Side-chain replacements in a nanobody against a peptidylprolyl isomerase

The starting design was a nanobody (VHH) modelled against a peptidylprolyl isomerase, with all three CDRs touching the target.

Starting nanobody: QVQLQESGGGLVQSGGSLRLSCAASRNDIGFLAAGWYRQAPGNQRELVASIIGFHSTYYVDSVKGRFTISRDIAENTVYLQMNSLNPEDTAVYYCKGLFWEDDELVTYWGKGTQVTVSS

Target: IGFEEDTIAKNRTGTQPTATSNVTVAYKGYFTNGTTFDQSDSAGISFGLNQVIKGWTEGIPHFKTGGSGILLVPSHLGYGNNAMGPIPGGSALIFDVKLISVN

The two are predicted to dock like this:
Amino acid sequence: IGFEEDTIAKNRTGTQPTATSNVTVAYKGYFTNGTTFDQSDSAGISFGLNQVIKGWTEGIPHFKTGGSGILLVPSHLGYGNNAMGPIPGGSALIFDVKLISVN
Amino acid sequence: QVQLQESGGGLVQSGGSLRLSCAASRNDIGFLAAGWYRQAPGNQRELVASIIGFHSTYYVDSVKGRFTISRDIAENTVYLQMNSLNPEDTAVYYCKGLFWEDDELVTYWGKGTQVTVSS
């Protein structure tokens, strides 16, 4: 899994989630050509990190509350070869993410 | 192992509505993606609607505008709201779910629920 954390924020005192934490994340998901396939509102969406693609389960715990960054998710840590919607099988995915809270 | 249980099927008159549910047997792993499929007698099972992640939905043309796929993350359940039903919608409806289980992407199917639309 590839990720890039924005290190501009200096007072990073927030809670760091674990792989089973419930979190609120704002995100934009897009393909390598820049086409967006999904995104949240700025308020984000809440879920358990055990209920998402493995790229998020492993990637999001690198952030603390208030942190943001980019996750580069190869297909085997995303949806694999499963083409059940707008995401073709074998797609690498890019997510701009912000960890709003650890709930 | 995850077991998927469909419910909400039945007999309905043309123009009516049904809401199908697909519940996963575990709450410790969630749907990464889900799809509703249907199979009428003598036909192949065909995709009807799918949801990937939280907001990425897809519908085949024959149901677009009438059916809505949605999910409840906390209840680990996927729904298919079917409105303006017609006899051509008669089929067994199956839920398919994608999960991350034991370091692998694994799909499971439900057992199916019958939807019958009378004229």
């Amino acid at each position: 899994i590839g990720f890039e954390e924005d290190t501009i924020a200096k007072n990073r005192t927030g809670t760091q989630p674990t792989a089973t934490s419930n979190v609120t994340v704002a995100y934009k998901g897009y393909f390598t050509n820049g086409t967006t396939f999904d995104q949240s509102d700025s308020a984000g969406i809440s879920f358990g990190l055990n209920q998402v693609i493995k790229g998020w389960t492993e990637g999001i715990p690198h952030f603390k509350t208030g942190g943001s960054g980019i996750l580069l998710v190869p297909s085997h840590l995303g949806y694999g070869n499963n083409a059940m919607g707008p995401i073709p099988g074998g797609s690498a995915l890019i997510f701009d993410v912000k960890l709003i809270s650890v709930n | 192992q995850v077991q998927l249980q469909e419910s909400g099927g039945g007999l309905v008159q043309s123009g009516g509505s049904l809401r199908l549910s697909c519940a996963a047997s575990r709450n410790d792993i969630g749907f990464l993606a889900a799809g509703w499929y249907r199979q009428a007698p003598g036909n192949q099972r065909e995709l009807v609607a799918s949801i990937i992640g939280f907001h990425s939905t897809y519908y085949v043309d024959s149901v677009k505008g009438r059916f809505t796929i949605s999910r409840d993350i906390a209840e680990n359940t996927v729904y298919l709201q079917m409105n303006s039903l017609n006899p051509e919608d008669t089929a067994v409806y199956y839920c398919k779910g994608l999960f991350w289980e034991d370091d692998e992407l694994v799909t499971y199917w439900g057992k199916g629920t019958q939807v019958t639309v009378s004229s």

Residues are numbered sequentially along each chain, not by an antibody scheme. The structures and the effects on binding all came from computation, and none was measured.

In CDR1, L32 lay against target V52, I53 and Y79. In CDR2, F54 sat among target Y27, I45, F47 and V52, while I52 met target Y79 and the loop running from M84 to I87. CDR3 reached target K54, Y79, N82 and M84, and framework residue I73 rested on target I45 and F47. Each step was made on the current lead, meaning the best design so far, and compared with it.

Step 1. A33L enlarged a CDR1 alanine that had only grazed target M84. The variant outperformed the starting design in silico and became the current lead. L33 packed against target Y79 and M84, while binder I52 shifted from those residues to target P86 and binder G53 lost its backbone hydrogen bond to target Y79. Leucine probably filled a nonpolar space that alanine had left open.

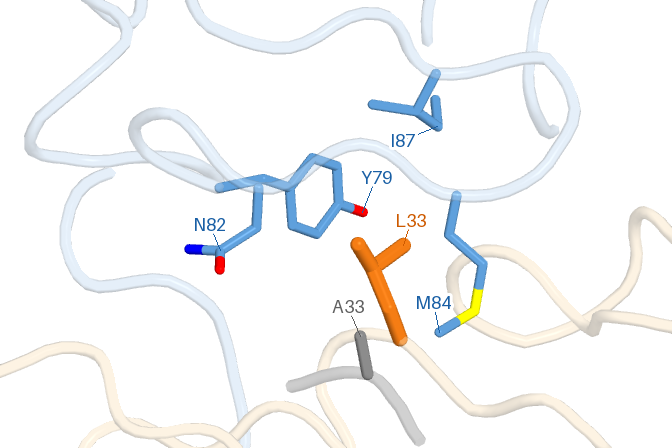
A33L is shown with the old side chain in gray, the new one in orange, and target Y79, N82, M84 and I87 in blue. The close-ups each come from a single predicted structure, whose polar contacts are dashed; some don't hold up in repeat predictions, and the text doesn't count them.

Step 2. L33F put an aromatic ring where leucine had touched target Y79 and M84. This was expected to hurt binding greatly, so L33 stayed. F33 contacted target M84 and G85 but no longer Y79, and binder S50 and K96 both came away from target M84. The rigid ring was probably too bulky for a space that suited leucine.

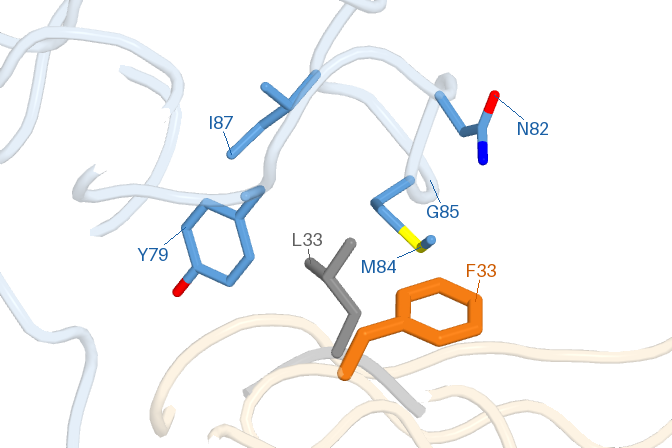
L33F is shown with target Y79, N82, M84, G85 and I87.

Step 3. S56G removed a CDR2 side chain that had hydrogen-bonded to target D38 and to the backbone of target F37. The replacement was expected to help and was carried forward. G56 kept only a backbone hydrogen bond to target D38, but binder I52 regained target Y79 and binder H55 gained a hydrogen bond to target Y27. Glycine may have let the loop settle more comfortably, outweighing the lost serine bonds.

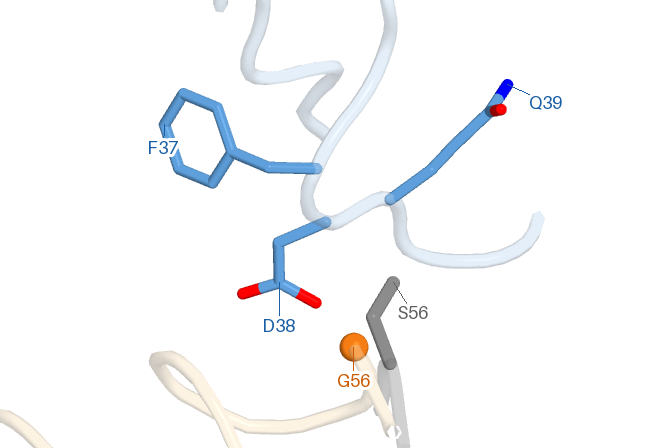
S56G is shown beside target F37, D38 and Q39.

Step 4. L32M/S50T changed the leucine lying on target V52, I53 and Y79 together with the serine against target M84. In silico the pair underperformed the current lead, and it was dropped. Both new residues kept the same partners, and binder W100 added target H76 and L77. These contacts did not explain the decline, and neither replacement could be blamed alone.

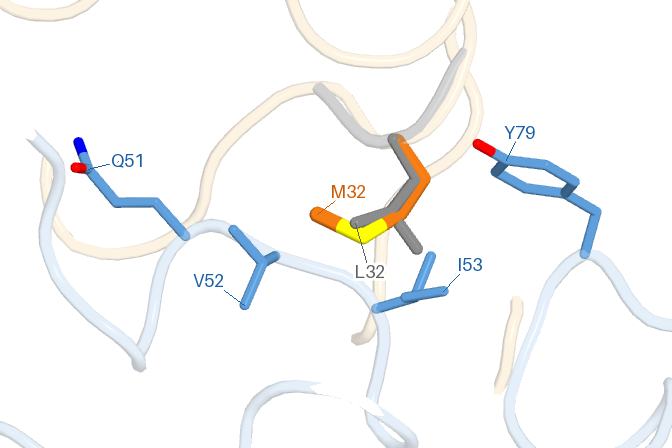
L32M is shown with target Q51, V52, I53 and Y79.

Step 5. H55Y replaced a CDR2 histidine that had hydrogen-bonded to target Y27 and rested on target S40 and I45. Predicted binding was about the same, and histidine was retained. Y55 lost the bond to target Y27 but preserved the packing and a backbone hydrogen bond to target D38. The histidine's own hydrogen bond therefore seemed dispensable.

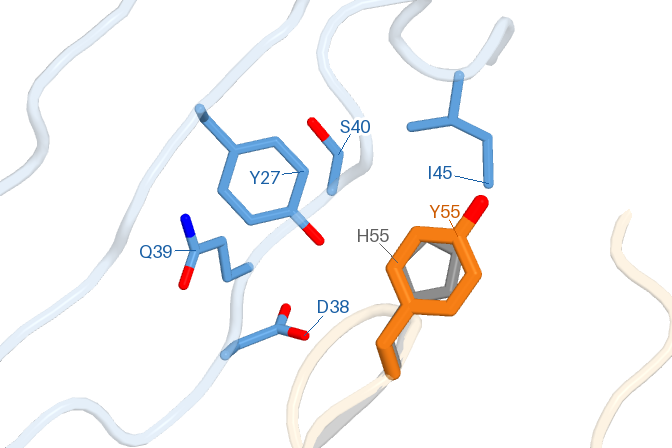
H55Y is shown among target Y27, D38, Q39, S40 and I45.

Step 6. G56N added a side chain where glycine had met target D38 through its backbone. The variant underperformed by a wide margin in silico and was set aside. N56 packed against target F37 and D38 and hydrogen-bonded to the F37 backbone, while binder I52 lost contact with target F37. As with serine, the extra contacts may have come at the price of crowding or loop strain.

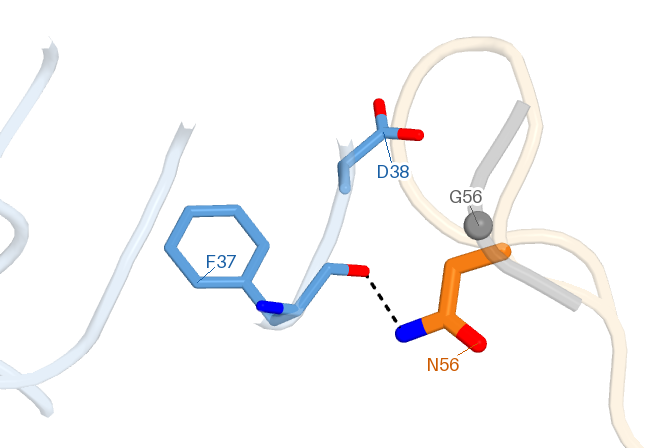
G56N is shown next to target F37 and D38.

Step 7. G30L placed leucine at a CDR1 position that had just brushed target Q51. It was expected neither to help nor to hurt, so G30 remained. L30 made fuller contact with target Q51, but binder D28 lost its backbone hydrogen bond to target N50. The two changes may have cancelled, or a nonpolar group on polar glutamine may simply have offered little.

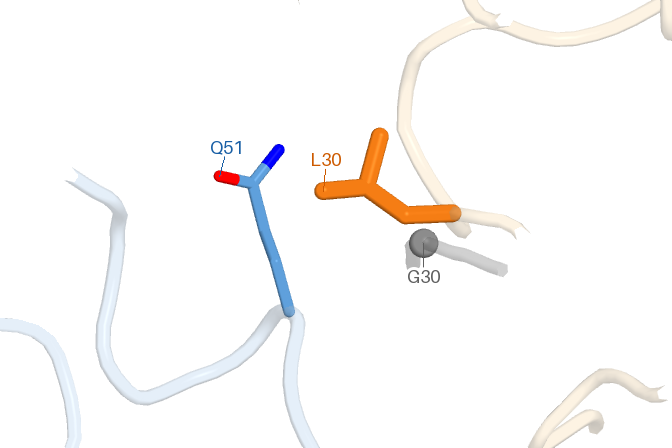
G30L is shown alongside target Q51.

Step 8. G30N/G56S replaced two glycines, one near target Q51 and the other backbone-bonded to target D38. Together they were expected to hurt badly, and neither was kept. N30 leaned on target Q51 and S56 recovered its bonds to target F37 and D38. The gains that binder I52 and H55 had made in step 3 disappeared, as did the bond from binder D28 to target N50. Undoing step 3 probably contributed, but the share due to N30 was unknown.

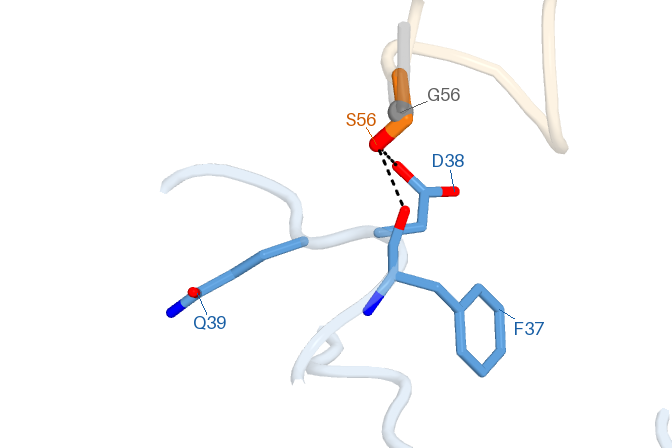
G56S is shown with target F37, D38 and Q39.

Step 9. Y58Q exchanged the CDR2 tyrosine lying over target G85 and P86 for glutamine. It underperformed in silico, leaving the current lead in place. Q58 touched only target P86, and binder H55 lost its contacts with target Y27 and S40. A flat ring probably covered the glycine and proline better than a flexible polar side chain could.

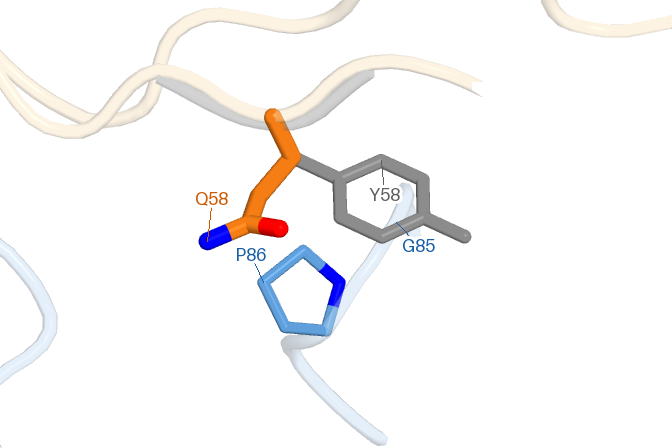
Y58Q is shown beside target G85 and P86.

Step 10. G35M/G53T replaced a CDR1 glycine at the edge of target M84 and a CDR2 glycine in faint contact with target D38 and Y79. The pair heavily underperformed in silico and was discarded. T53 hydrogen-bonded to target Y79, whereas M35 only skimmed target M84 and G85. Binder L98 and T107 gained contact with target M84, binder S50 lost it, and binder Y58 left target G85. Added bulk may have disturbed the fit around this loop, though the two replacements were not tested separately.

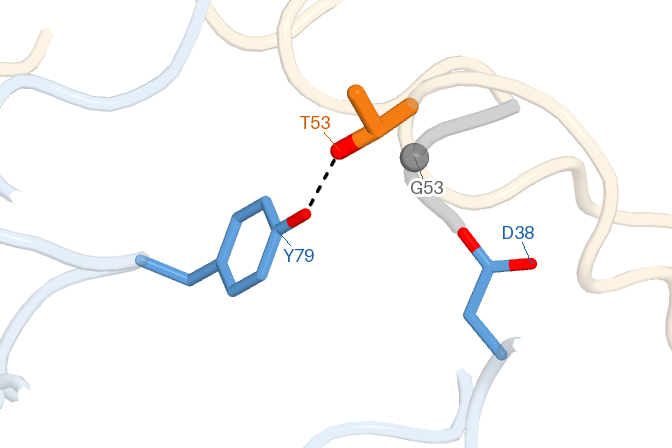
G53T is shown with target D38 and Y79.

Step 11. L98Y enlarged a CDR3 leucine that had rested on target Y79 and N82. The change was expected to hurt severely, so leucine stayed. Y98 kept target N82 but traded Y79 for M84. The longer, stiffer side chain may have been unable to sit beside target Y79 as leucine did.

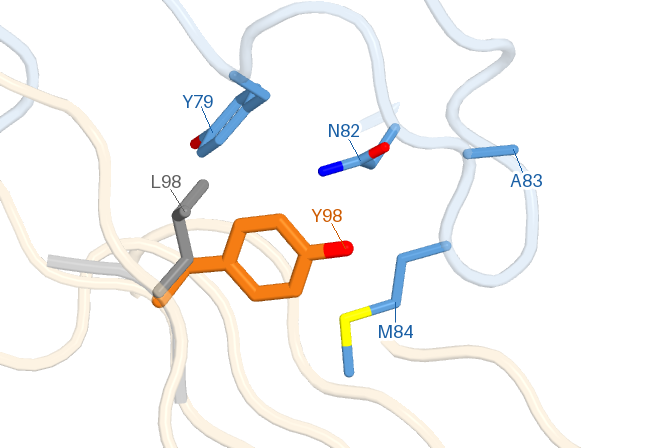
L98Y is shown among target Y79, N82, A83 and M84.

Step 12. A34Y introduced a large ring at a CDR1 alanine that had scarcely reached target M84. In silico it greatly underperformed the current lead and was not adopted. Y34 still hardly met target M84. Binder L32 lost target Y79 and binder H55 lost target I45, although binder W100 gained target L77. The ring probably displaced its neighbours without supplying useful contact itself.

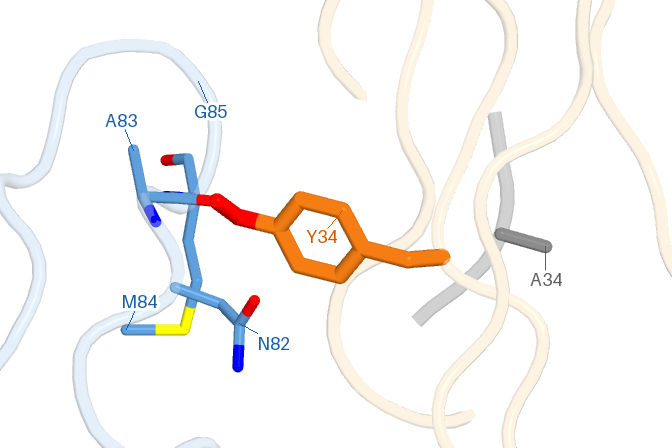
A34Y is shown near target N82, A83, M84 and G85.

Step 13. W100D swapped the CDR3 tryptophan lying against target K54 for an acidic residue. The computed outcome was essentially unchanged, and W100 was kept. D100 made only marginal contact with target K54, despite their opposite charges. Losing so large a ring without penalty suggested that this position contributed little.

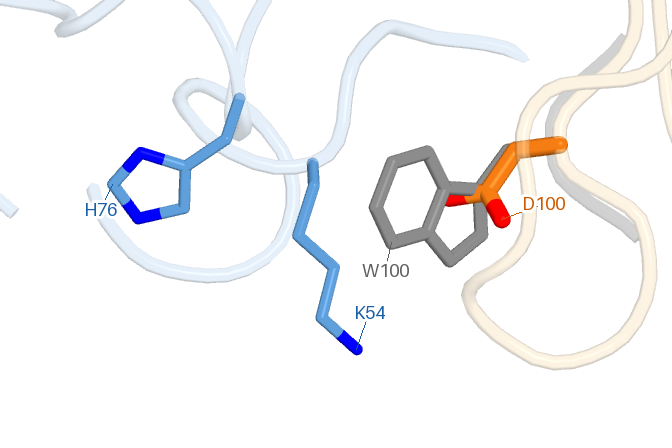
W100D is shown with target K54 and H76.

Step 14. L32V shortened the side chain that touched target V52, I53 and Y79. The variant ran level with the current lead in silico and did not displace it. V32 held the same partners. Elsewhere, binder L98 lost target Y79, while binder L47 gained target M84 and binder W100 gained target I53 and H76. A smaller aliphatic residue appeared sufficient for this nonpolar patch.

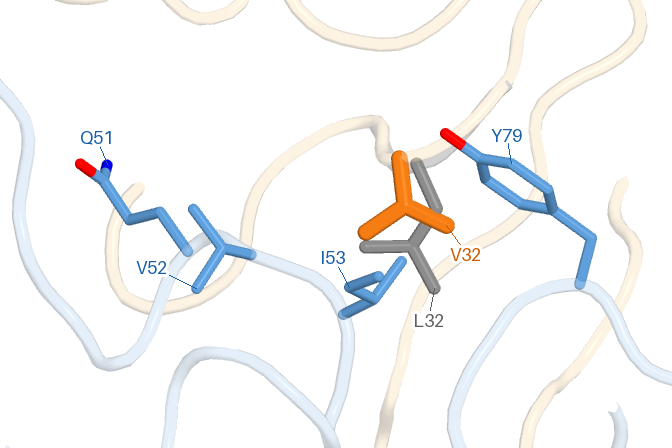
L32V is shown beside target Q51, V52, I53 and Y79.

Step 15. L32P put proline in place of the same leucine on target V52, I53 and Y79. It was expected to hurt a great deal and was rejected. P32 retained target I53 and Y79 but lost V52, and binder H55 lost its bond to target Y27. New contacts from binder W100 did not compensate. Since valine had been tolerated, the likely cause was proline's constrained backbone or the missing contact with target V52.

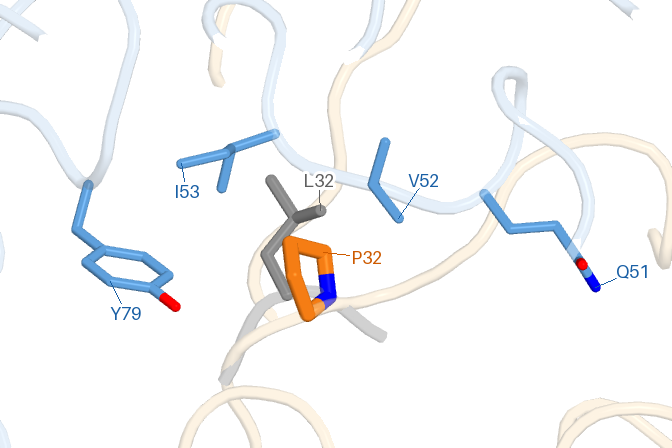
L32P is shown with target Q51, V52, I53 and Y79.

Step 16. I52A/T107N trimmed a CDR2 isoleucine that had touched target F37, Y79, P86 and I87, and replaced a CDR3 threonine that had barely reached target N82. The pair outperformed in silico and became the current lead. A52 kept only target I87, N107 formed a hydrogen bond to target N82, and binder H55 lost its bond to target Y27. The new pairing of amides may have helped, or alanine may have eased crowding, but neither replacement was tried alone.

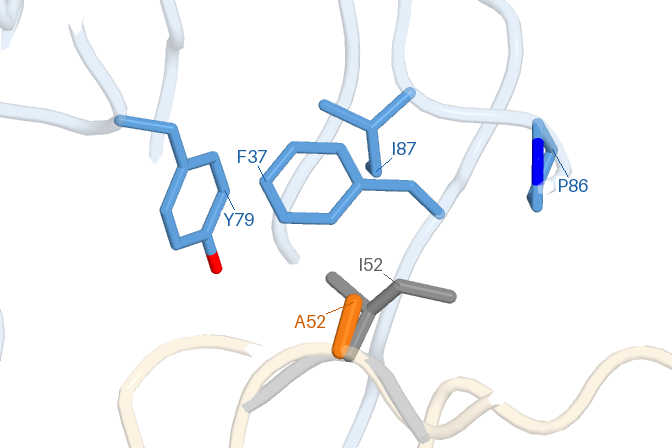
I52A is shown among target F37, Y79, P86 and I87.

Step 17. F54H put a smaller, polar ring where phenylalanine had nestled among target Y27, I45, F47 and V52. This was expected to hurt, and F54 remained. H54 kept the backbone hydrogen bond to target D38 but packed only against target I45. Binder H55 also lost target S40, and binder I73 lost target I45. The largely hydrophobic pocket probably favored a full nonpolar ring.

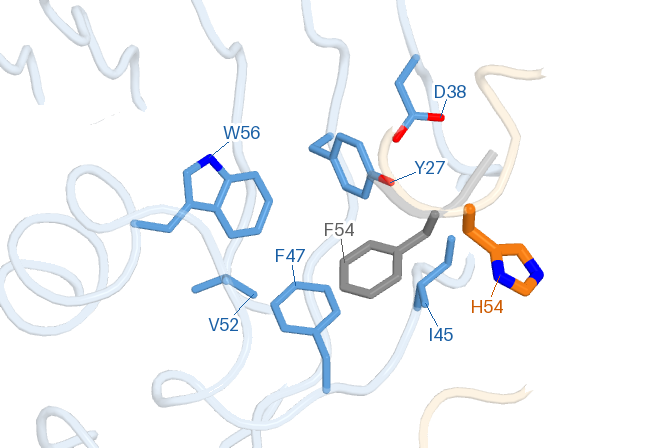
F54H is shown with target Y27, D38, I45, F47, V52 and W56.

Step 18. A34Y/F54A enlarged the alanine bordering target M84 and removed the ring held by target Y27, I45, F47 and V52. The combination underperformed sharply in silico and was dropped. Y34 again made little contact, and A54 kept only target I45 and the backbone bond to target D38. Emptying the pocket was probably costly, but A34Y had already done badly alone, so the effect of F54A could not be separated.

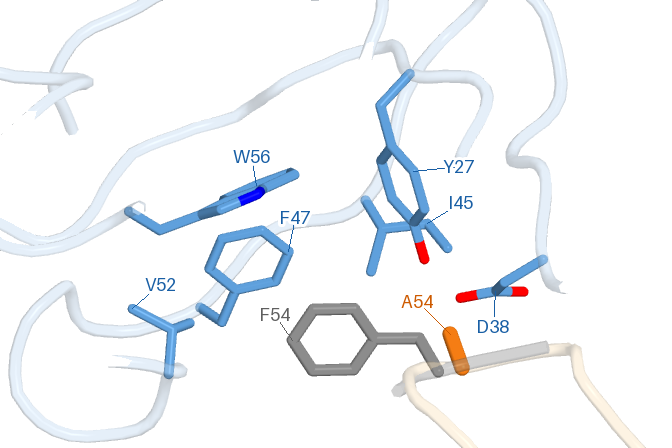
F54A is shown amid target Y27, D38, I45, F47, V52 and W56.

The best design overall came from step 16 and carried A33L/I52A/S56G/T107N. It far outperformed the starting design in silico, and its interface was predicted with confidence.

Final nanobody: QVQLQESGGGLVQSGGSLRLSCAASRNDIGFLLAGWYRQAPGNQRELVASIAGFHGTYYVDSVKGRFTISRDIAENTVYLQMNSLNPEDTAVYYCKGLFWEDDELVNYWGKGTQVTVSS

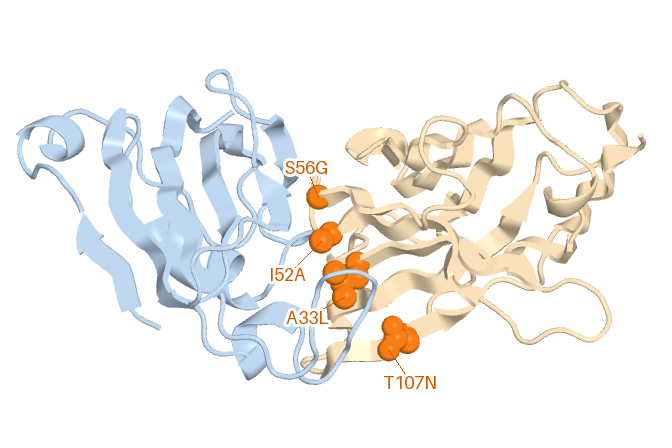
The final complex is shown with the target in pale blue, the binder in pale orange, and the side chains that differ from the start as orange spheres.

Against this target, the predictions favored nonpolar side chains of closely matched size. Binder position 54 preferred phenylalanine in the pocket formed by target Y27, I45, F47 and V52. Around target Y79, leucine suited binder positions 33 and 98, and either leucine or valine served at position 32. Tyrosine at binder position 58 covered target G85 and P86. Glycine was favored at binder position 56, where the CDR2 backbone hydrogen-bonded to target D38. Binder A52 and N107 were favored as a pair, with the asparagine bonded to target N82, while binder positions 30, 55 and 100 tolerated the single replacements tried.

The predictions argued against aromatic rings at binder positions 33, 34 and 98, proline at 32, serine or asparagine at 56, smaller polar residues at 54 and 58, and the pairs G35M/G53T and L32M/S50T. Extra hydrogen bonds did not reliably improve predicted binding. The favored design filled the target's nonpolar spaces and stayed small where room appeared tight.